Self-Study Problems: An Antibody Fv Against a Sulfobacillus Nucleotidyltransferase-Domain Protein

The target is the polymerase nucleotidyl transferase domain-containing protein from Sulfobacillus.

Target sequence: MNSKSVEDRVVERIVTHFPAVERIILFGSHARKDARPDSDWDFLIIMPSEERTIRRGIVIRQVARIPGIPMDFLVRTPSEVQDGFPMMANDIVNEGKILYERPH

Starting antibody Fv, heavy-chain and light-chain variable domains, each numbered sequentially from its own first residue: VH: EVKLLESGGGLVQPGGSQKLSCAASGFTIRSSWMSWVRQAPGKGLEWIGEIIPDSGKTNYTPSLKDKFIISRDNAKNTLYLQMSKVRSEDTALYYCARETDVGFEYWGQGTTLTVSS VL: DIVMTQAAFSNPVTLGTSASISCRSSKSLLMSDGSILLYWYLQKPGQSPQLLIYQLSNRFSGVPDRFSSSGSGTDFTLRISRVEAEDVGVYYCAQLVGDTATFGGGTKLEIK

Computed backbone of the complex, before any changes:
């Protein structure tokens, strides 16, 4: 119970509160497995949203952050990803770890 | 690389209509949060409104809501600002801007609308 | 709507000294996660606006470290240490909290 990984805890909280989420991807140093102890955990959340881009992460952080663990949450819509929205695309393609993908 | 190019300005008679364009390249306008901002001569920046990714829902500064219509053509990757019943106070430089995670990161060079008095 | 208020002019400054530009919002810009959605833009003479500061205190890429910004939920200050000639222009604060984005009226930085 108390031994869930950071990844599992984040995924569980997001999926529970946002059933429309399509995919959760860990990227950055924690995905590369070269993170320093104070490195941010970087998550990409792919889900529908009508929120302003700069505000999407706020509601995700409220639900999924773990006190004492620095985390960044980037939220992109499926169409933004499909259109090749340029944002750390090389990091995500080369290093990203899919933590969750919505069942068919 | 991201580029924005406004066009369609020029001289317009009071009471007339005009449609401004913003041609986008280096990104897809359908999935982008886009705004129009104007600047009257010697004055500050005034946010006009925006169009939301995908749905195409628009929001406007309340006092400007009945004057402007923002739309886009996704196939042409172009944003539009339609204005009606123009008055001398609508004389301004009109910018389009793309909002990203850091705010209005990309701006065009603007197109000037001049309403004859 | 959230009204952003700035004085139209800063006090003229001598090159190499510090300048401060104030901005006040009619409502708090503090979000539930502790972020403050305040932005600073510079418009140099004859140019389009350019982003300087996002989310209160973060410098945009390429902005010199002599630019800094601080504040509370409603009162904000952009500080420019060691003012240079290239800093001349109009500085706008802006908010992205409400249903509409709004800019302050702009503050012109003058060098004597």
């Amino acid at each position: 119970m108390n031994s869930k990984s950071v990844e599992d805890r984040v995924v569980e909280r997001i999926v529970t509160h946002f059933p429309a989420v399509e995919r959760i991807i860990l990227f950055g140093s924690h995905a590369r497995k070269d993170a320093r102890p104070d490195s941010d955990w970087d998550f990409l959340i792919i889900m529908p949203s009508e929120e302003r881009t700069i505000r999407r992460g706020i509601v995700i952080r409220q639900v999924a952050r773990i006190p004492g663990i620095p985390m960044d949450f980037l939220v992109r819509t499926p169409s933004e990803v499909q259109d090749g929205f340029p944002m750390m695309a090389n990091d995500i393609v080369n290093e990203g770890k899919i933590l969750y993908e919505r069942p068919h | 690389e991201v580029k924005l190019l406004e066009s369609g300005g020029g001289l317009v008679q009071p009471g007339g209509s005009q449609k401004l364009s913003c041609a986008a390249s280096g990104f897809t306008i359908r999935s982008s949060w886009m705004s129009w901002v104007r600047q009257a001569p010697g004055k500050g920046l005034e946010w006009i409104g925006e169009i939301i990714p995908d749905s195409g829902k628009t929001n406007y500064t309340p006092s400007l809501k009945d004057k402007f219509i923002i739309s886009r053509d996704n196939a042409k990757n172009t944003l539009y600002l339609q204005m009606s019943k123009v008055r001398s106070e609508d004389t301004a430089l009109y910018y389009c801007a793309r909002e990203t995670d850091v705010g209005f990161e990309y701006w065009g060079q603007g197109t000037t609308l001049t309403v004859s008095s | 709507d959230i009204v952003m208020t700035q004085a139209a002019f800063s006090n003229p400054v001598t090159l190499g000294t510090s300048a401060s530009i104030s901005c006040r919002s009619s409502k708090s810009l503090l979000m539930s996660d502790g972020s403050i959605l305040l932005y600073w833009y510079l418009q140099k003479p004859g140019q389009s606006p350019q982003l300087l500061i996002y989310q209160l205190s973060n410098r945009f890429s390429g902005v010199p470290d002599r630019f800094s910004s601080s504040g509370s939920g409603t009162d904000f200050t952009l500080r420019i240490s060691r003012v240079e000639a290239e800093d001349v222009g109009v500085y706008y604060c802006a908010q992205l909290v409400g249903d509409t984005a709004t800019f302050g009226g702009g503050t012109k930085l003058e060098i004597k």

Every structure and every binding outcome below comes from a computer prediction, not from a laboratory measurement.

Problem: Trial 1 makes one substitution in the starting design, light-chain L96Q. The residue sits in CDR-L3, and the change replaces a greasy side chain with a polar one of similar length. Does the design rank higher, lower or about level?

Solution: With L96Q the design ranks lower, so the starting design remains the current lead. Light-chain L96 packs against the target's R52 and I54, while its backbone hydrogen-bonds to the target's R55. Q96 keeps the backbone bond and the contact with I54 but loses the packing on R52. A likely reason is that a polar amide is a poorer partner for the hydrophobic I54 than leucine is.

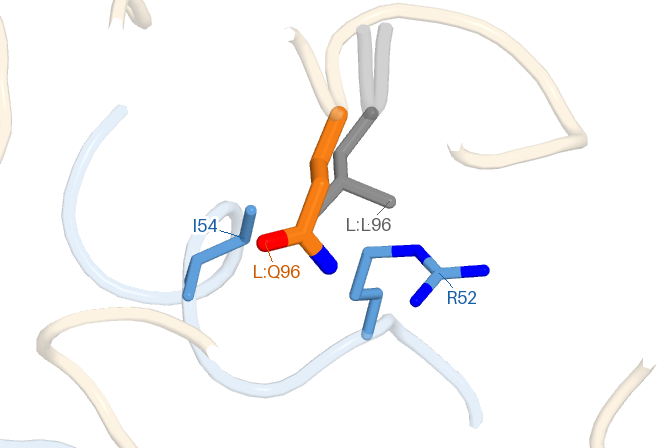
Light-chain L96Q beside the target's R52 and I54, with the old side chain in gray, the new one in orange and the target's residues in blue. Only one of the repeated predictions is pictured each time, with dashes for its possible hydrogen bonds; the text goes by what most predictions agree on, which may be fewer bonds.

Problem: Trial 2 turns to CDR-H3 with heavy-chain D101Q. Glutamine is longer than aspartate and still polar, but it carries no charge. What does that do to predicted binding?

Solution: D101Q is predicted to impair binding, and the current lead is unchanged. Heavy-chain D101 forms a salt bridge with the target's R76. Q101 packs on the target's L74 instead, and the salt bridge is gone. The loss of a negative charge facing an arginine probably explains the drop, since neutral glutamine cannot replace that attraction.

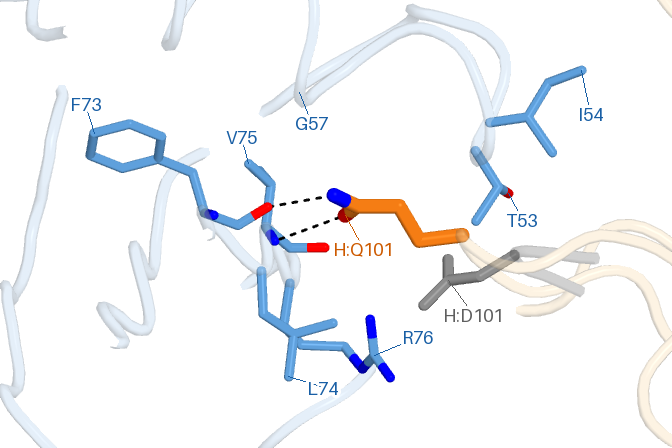
Heavy-chain D101Q near the target's L74 and R76, with neighboring target residues T53, I54, G57, F73 and V75.

Problem: Trial 3 tests light-chain D33Y in CDR-L1. A small, negatively charged side chain gives way to a large aromatic one. Is this helpful, harmless or harmful?

Solution: D33Y is predicted to be harmful, and the current lead stays in place. Light-chain D33 packs on the target's I58 and R61 and forms a salt bridge with R61. The model cannot place Y33 with confidence, so its new contacts are unknown. What is certain is that tyrosine lacks the negative charge that pairs with R61, and this may be what costs the design.

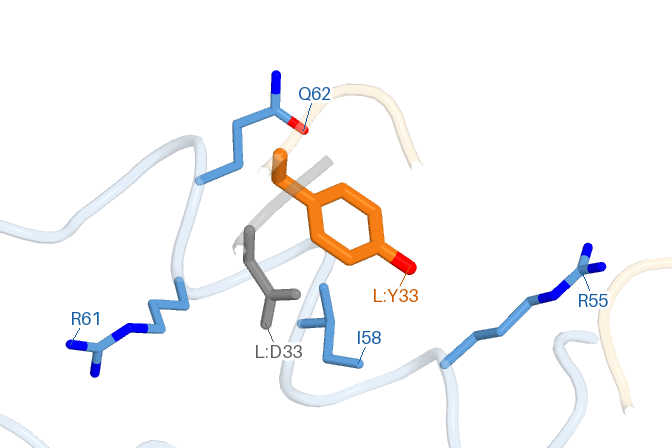
Light-chain D33Y near the target's R55, I58, R61 and Q62.

Problem: Trial 4 combines two light-chain substitutions, M31E in CDR-L1 and G98E in CDR-L3. Both introduce a negative charge on a side of the binder that faces several target arginines. Does the pair improve on the current lead?

Solution: The pair leaves the ranking about where it was, so neither substitution is carried forward. Light-chain M31 packs on the target's I58; E31 keeps that contact and adds a salt bridge with R55. G98 makes only slight contact with R55, whereas the backbone of E98 hydrogen-bonds to R52. Meanwhile, light-chain L96 loses its backbone hydrogen bond to R55. The gains and the loss may offset each other, but the trial cannot separate the two substitutions.

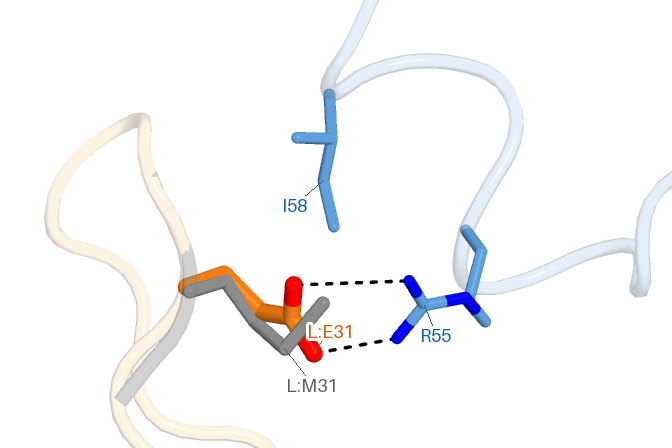
Light-chain M31E near the target's R55 and I58.

Problem: Trial 5 makes two substitutions in CDR-L1, light-chain D33E and L37P. The first keeps the negative charge on a longer side chain; the second swaps a flexible greasy residue for a rigid proline. How does the combination fare?

Solution: The modelled interaction gets weaker, and the current lead holds. Light-chain D33 packs on the target's I58 and R61 and pairs with R61 through a salt bridge, while L37 packs on R55. Neither E33 nor P37 is placed confidently, so none of those contacts can be relied on in the new model. Proline restricts the backbone and could disturb the loop, but the result belongs to the pair and does not show that glutamate alone is harmful.

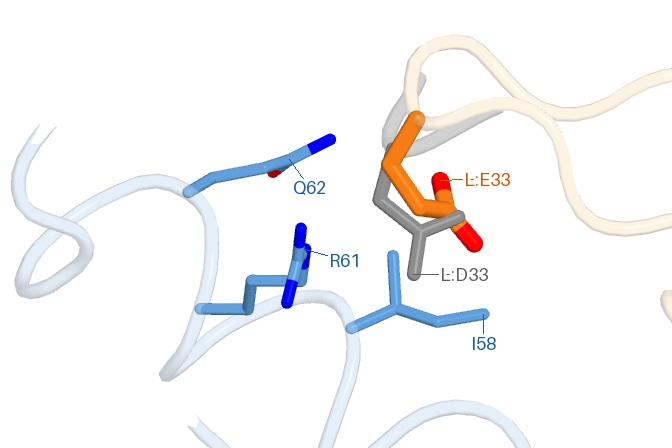
Light-chain D33E near the target's I58, R61 and Q62.

Problem: Trial 6 again makes two substitutions in CDR-L1, light-chain S32T and D33Q. Threonine keeps serine's hydroxyl and adds a methyl group; glutamine removes aspartate's charge. Can the loop absorb both?

Solution: Together they are predicted to destabilize the complex, and the current lead stands. Light-chain S32 hydrogen-bonds to the target's Q62, and D33 has its salt bridge and packing with R61 as well as packing on I58. Neither replacement settles into a confident position. The missing charge opposite R61 is a plausible contributor, though the share owed to S32T remains unknown.

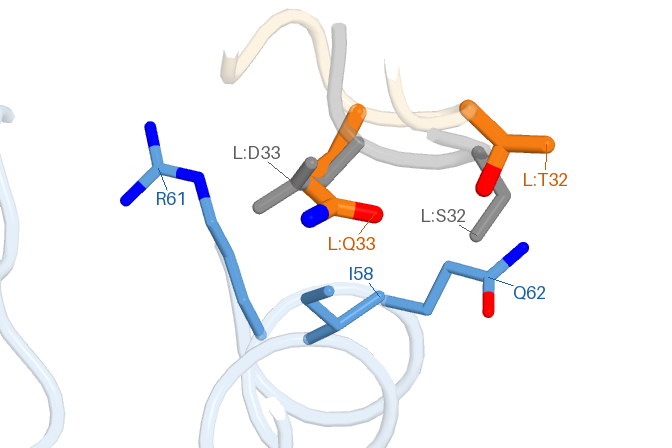
Light-chain S32T and D33Q near the target's I58, R61 and Q62.

Problem: Trial 7 makes one substitution in CDR-H3, heavy-chain T100I. It trades a small polar side chain for a larger, fully hydrophobic one. Does the extra greasy surface pay off?

Solution: T100I is predicted to be harmless but no better, so the current lead keeps its threonine. Heavy-chain T100 only grazes the target's I54. I100 reaches T53, I54 and P86, but just as lightly. The added hydrophobic surface probably matters little because so little of it is pressed against the target.

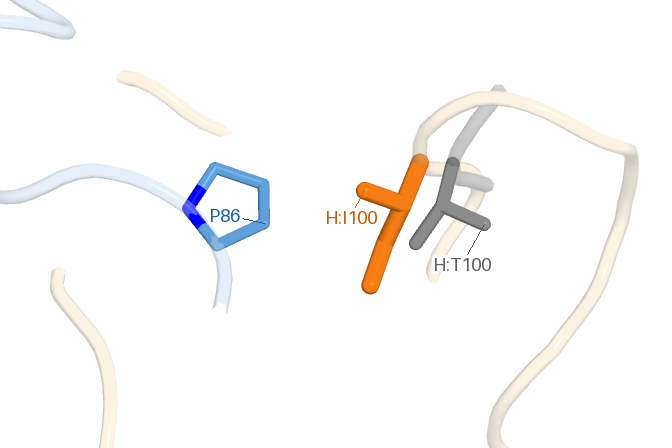
Heavy-chain T100I near the target's P86.

Problem: Trial 8 pairs a substitution in each chain: heavy-chain T28N in CDR-H1 and light-chain A101L in CDR-L3. One replaces a hydroxyl with an amide, and the other enlarges a small hydrophobic residue. Where does the design land?

Solution: The design ranks higher, and both substitutions enter the current lead. Heavy-chain T28 packs on the target's D83; N28 keeps that packing and adds a hydrogen bond to D83. Light-chain A101 has no steady contact with the target, while L101 packs on R52. Both changes add contact, which fits the improvement, but the trial does not show which one matters more.

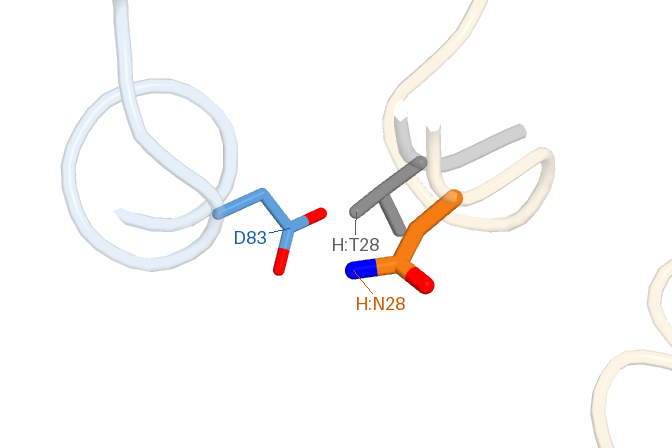
Heavy-chain T28N beside the target's D83.

Problem: Trial 9 builds on that lead with light-chain Y39V in CDR-L1. A large aromatic residue becomes a compact aliphatic one. Is the lost bulk missed?

Solution: Y39V is predicted to improve binding and becomes part of the current lead. Light-chain Y39 packs on the target's I54, and V39 has no steady contact with the target at all. In its place, light-chain L37 now packs on I54. The smaller valine may leave room for this leucine, whose hydrophobic side chain suits isoleucine well.

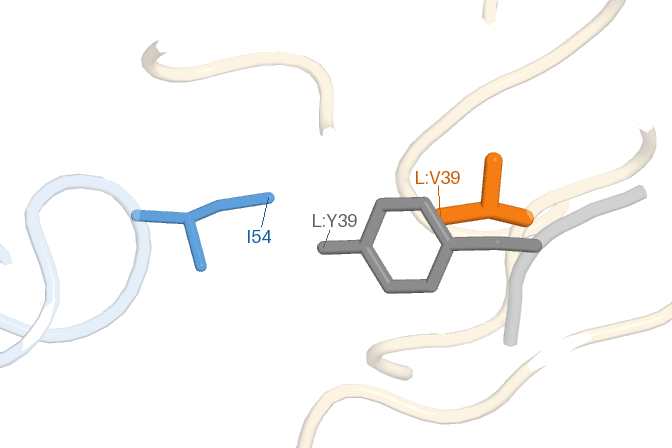
Light-chain Y39V near the target's I54.

Problem: Trial 10 trims a CDR-L3 residue with light-chain V97A. Both side chains are hydrophobic, but alanine is smaller. Does shortening it change the ranking?

Solution: Hardly: V97A ranks about level, and the current lead keeps valine. The backbone of light-chain residue 97 hydrogen-bonds to the target's R55 before and after the substitution. Nearby, L96 gains packing on R52 while L101 loses it. Since the key contact here comes from the backbone, the size of the side chain probably counts for little.

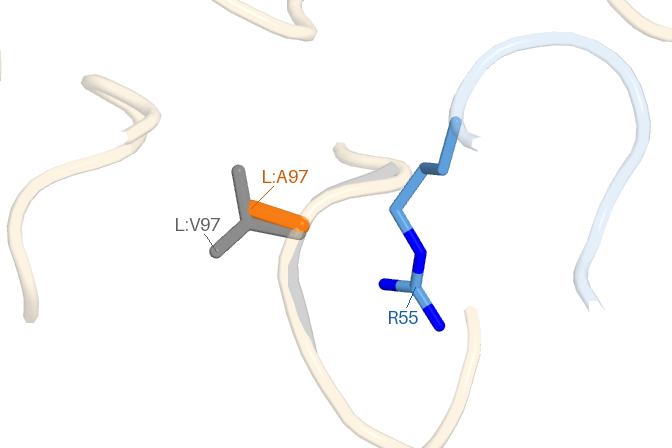
Light-chain V97A near the target's R55.

Problem: Trial 11 places a much larger residue in CDR-H1, heavy-chain S31Y. Tyrosine retains a hydroxyl but adds an aromatic ring. Does the bigger side chain strengthen the modelled interaction?

Solution: No, S31Y is predicted to impair binding, and the current lead is not altered. Heavy-chain S31 packs on the target's S79, E80 and D83 and hydrogen-bonds to D83. Y31 still packs on S79 and E80 but loses D83. Other contacts vanish too: heavy-chain R30's salt bridge with D83, heavy-chain W33's packing on the target's E50, and light-chain L37's packing on I54. Tyrosine's bulk may be too much for a spot that serine fits.

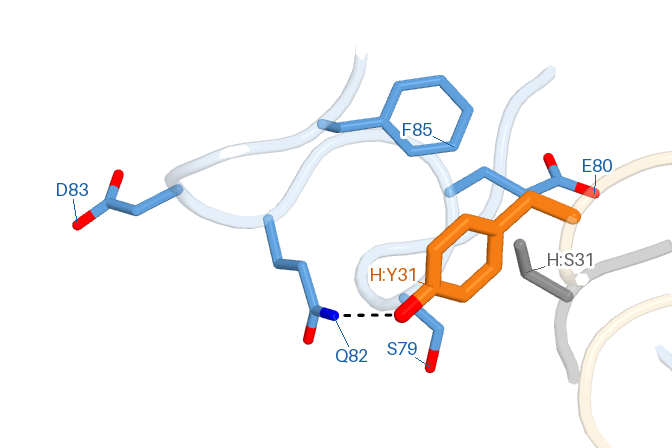
Heavy-chain S31Y near the target's S79, E80, Q82, D83 and F85.

Problem: Trial 12 substitutes heavy-chain R98V at the start of CDR-H3. A long, positively charged side chain becomes a short hydrophobic one. Does the design lose or gain?

Solution: It gains: R98V is predicted to stabilize the complex and joins the current lead. Heavy-chain R98 makes only slight contact with the target's P86, whereas V98 packs on F85. Heavy-chain V2 and F27 also pack on F85 in the new model, and heavy-chain T100 packs on P86. An uncharged, hydrophobic valine is likely a better neighbor for an aromatic ring than arginine is here.

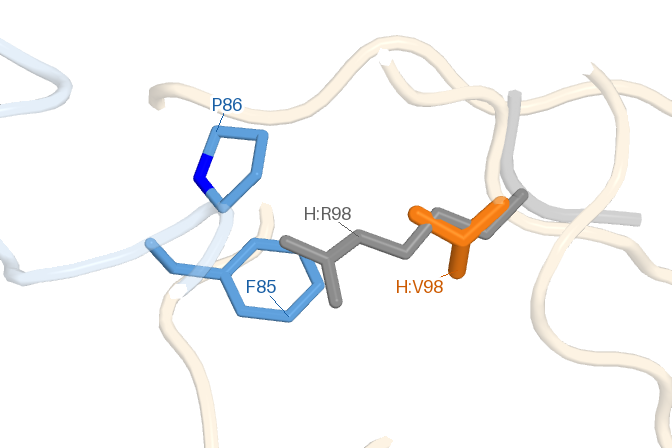
Heavy-chain R98V near the target's F85 and P86.

Problem: Trial 13 tests heavy-chain S55N in CDR-H2 together with light-chain S32Q in CDR-L1. Both replace a small hydroxyl side chain with a larger amide. Does the added reach help?

Solution: The pair ranks about the same as the current lead, which stays as it is. Heavy-chain S55 grazes the target's E50, and N55 does no more. Light-chain S32 hydrogen-bonds to Q62; Q32 packs on I58 and Q62, with its backbone now making the hydrogen bond to Q62. The contacts at position 32 are rearranged without a predicted benefit, and they do not explain why.

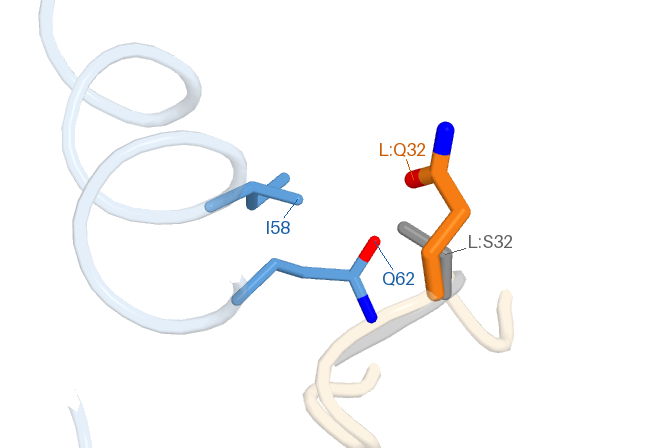
Light-chain S32Q near the target's I58 and Q62.

Problem: Trial 14 returns to that CDR-L1 position with light-chain S32E alone. The replacement is longer and negatively charged. Does charge make the difference?

Solution: S32E is predicted to be harmless, with no clear gain, so serine remains in the current lead. Light-chain S32's hydrogen bond to the target's Q62 disappears, and E32 packs on I58 and Q62 instead. The new packing may compensate for the lost bond. Q62 is neutral, so it offers the added charge no salt bridge.

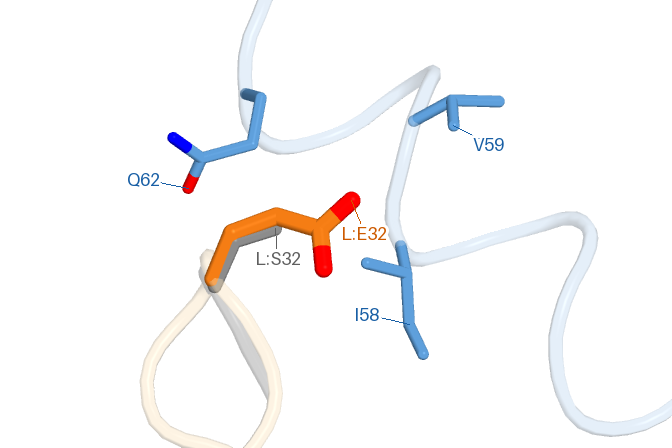
Light-chain S32E near the target's I58, V59 and Q62.

Problem: Trial 15 makes a drastic change in CDR-H1, heavy-chain W33R. A broad aromatic side chain becomes a flexible, positively charged one, in a region where the target shows both acids and an arginine. What follows?

Solution: The ranking barely moves, and the current lead keeps tryptophan. Heavy-chain W33 packs on the target's E50, E51 and R52. R33 still packs on R52, though with like charges close together, and it hydrogen-bonds to the backbone of the target's E50. Heavy-chain I52 and S55 also pick up contacts with that E50. These gains may balance the lost packing and the repulsion from R52.

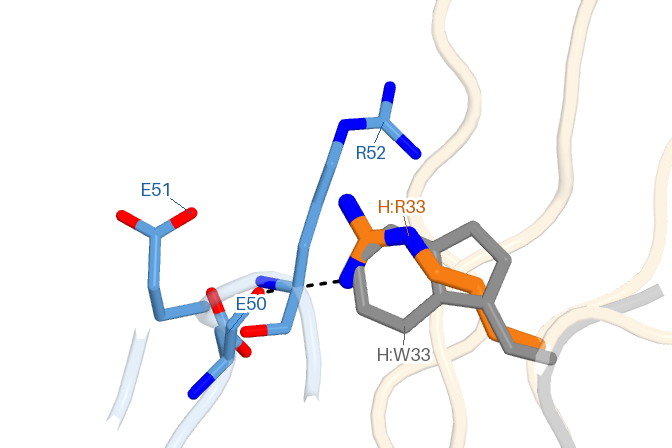
Heavy-chain W33R near the target's E50, E51 and R52.

Problem: Trial 16 revisits CDR-H1 with heavy-chain N28Q. The amide stays, on a side chain one carbon longer. Does that small extension matter?

Solution: Not noticeably: N28Q ranks about even, and asparagine stays in the current lead. Heavy-chain N28 both packs on the target's D83 and hydrogen-bonds to it. Q28 keeps the packing but not the hydrogen bond. That bond may therefore contribute only modestly to the prediction.

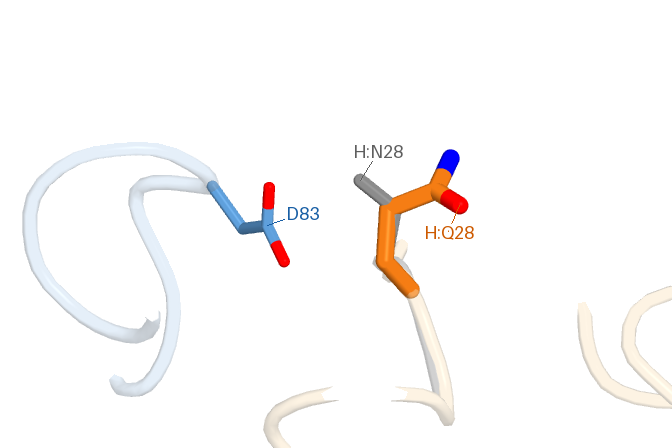
Heavy-chain N28Q beside the target's D83.

Problem: Trial 17 cuts a CDR-L1 side chain back to a methyl group with light-chain D33A. This removes the charge without adding any bulk. Can the current lead do without it?

Solution: D33A ranks lower, so aspartate stays. Light-chain D33 packs on the target's I58 and R61 and forms a salt bridge with R61; A33 only packs on R61. Elsewhere, light-chain L96 gains packing on R52 and L101 loses it. Because alanine is small, crowding is an unlikely cause, and the lost charge is the simpler inference.

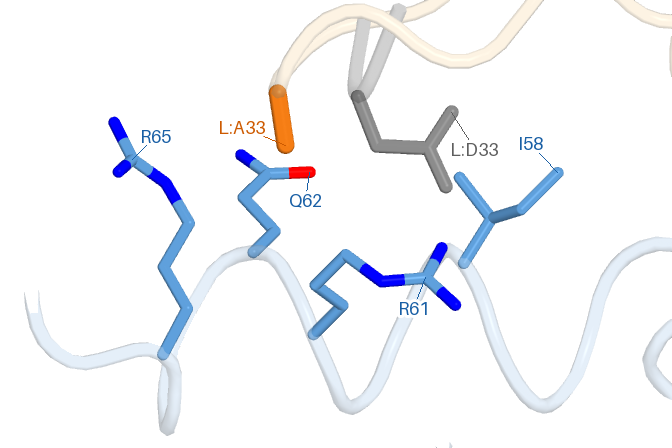
Light-chain D33A near the target's I58, R61, Q62 and R65.

The best design overall is the lead after R98V. It carries heavy-chain T28N and R98V with light-chain Y39V and A101L, and it ranks far higher than the starting design, with a confidently predicted interface.

Final antibody Fv, heavy-chain and light-chain variable domains: VH: EVKLLESGGGLVQPGGSQKLSCAASGFNIRSSWMSWVRQAPGKGLEWIGEIIPDSGKTNYTPSLKDKFIISRDNAKNTLYLQMSKVRSEDTALYYCAVETDVGFEYWGQGTTLTVSS VL: DIVMTQAAFSNPVTLGTSASISCRSSKSLLMSDGSILLVWYLQKPGQSPQLLIYQLSNRFSGVPDRFSSSGSGTDFTLRISRVEAEDVGVYYCAQLVGDTLTFGGGTKLEIK

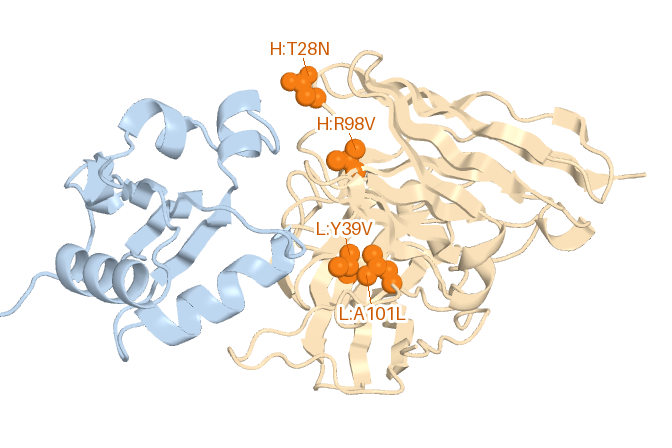
The whole final complex, with the target in pale blue, the binder in pale orange and the side chains that differ from the start shown as orange spheres.

What does this target want from a binder? The predictions favor acids opposite its arginines. Light-chain D33 should stay aspartate: tyrosine and alanine each rank lower alone, and glutamine and glutamate rank lower in combinations. Heavy-chain D101 pairs with R76, and neutral glutamine is a poor substitute. Heavy-chain E50 and E99 form salt bridges with R52 in the final model, although neither was varied.

The target's I54 and F85 favor hydrophobic partners. Light-chain L96 is better as leucine than glutamine, and light-chain L37 covers I54 once residue 39 is valine. Near F85, a compact hydrophobic residue at heavy-chain position 98 is preferred to arginine. Light-chain L101 adds packing on R52, but its benefit is untested apart from heavy-chain T28N.

Around D83, the predictions favor a small polar residue at heavy-chain position 31 and advise against tyrosine there. Asparagine at heavy-chain position 28 is a reasonable choice, with glutamine about equal. Light-chain position 32 tolerates glutamate, and glutamine in a pair, while light-chain V97 and heavy-chain W33 and T100 also accept the single replacements tried. Above all, avoid removing the charges that face R61 and R76, and do not assume that a larger side chain or an extra contact will bring a gain.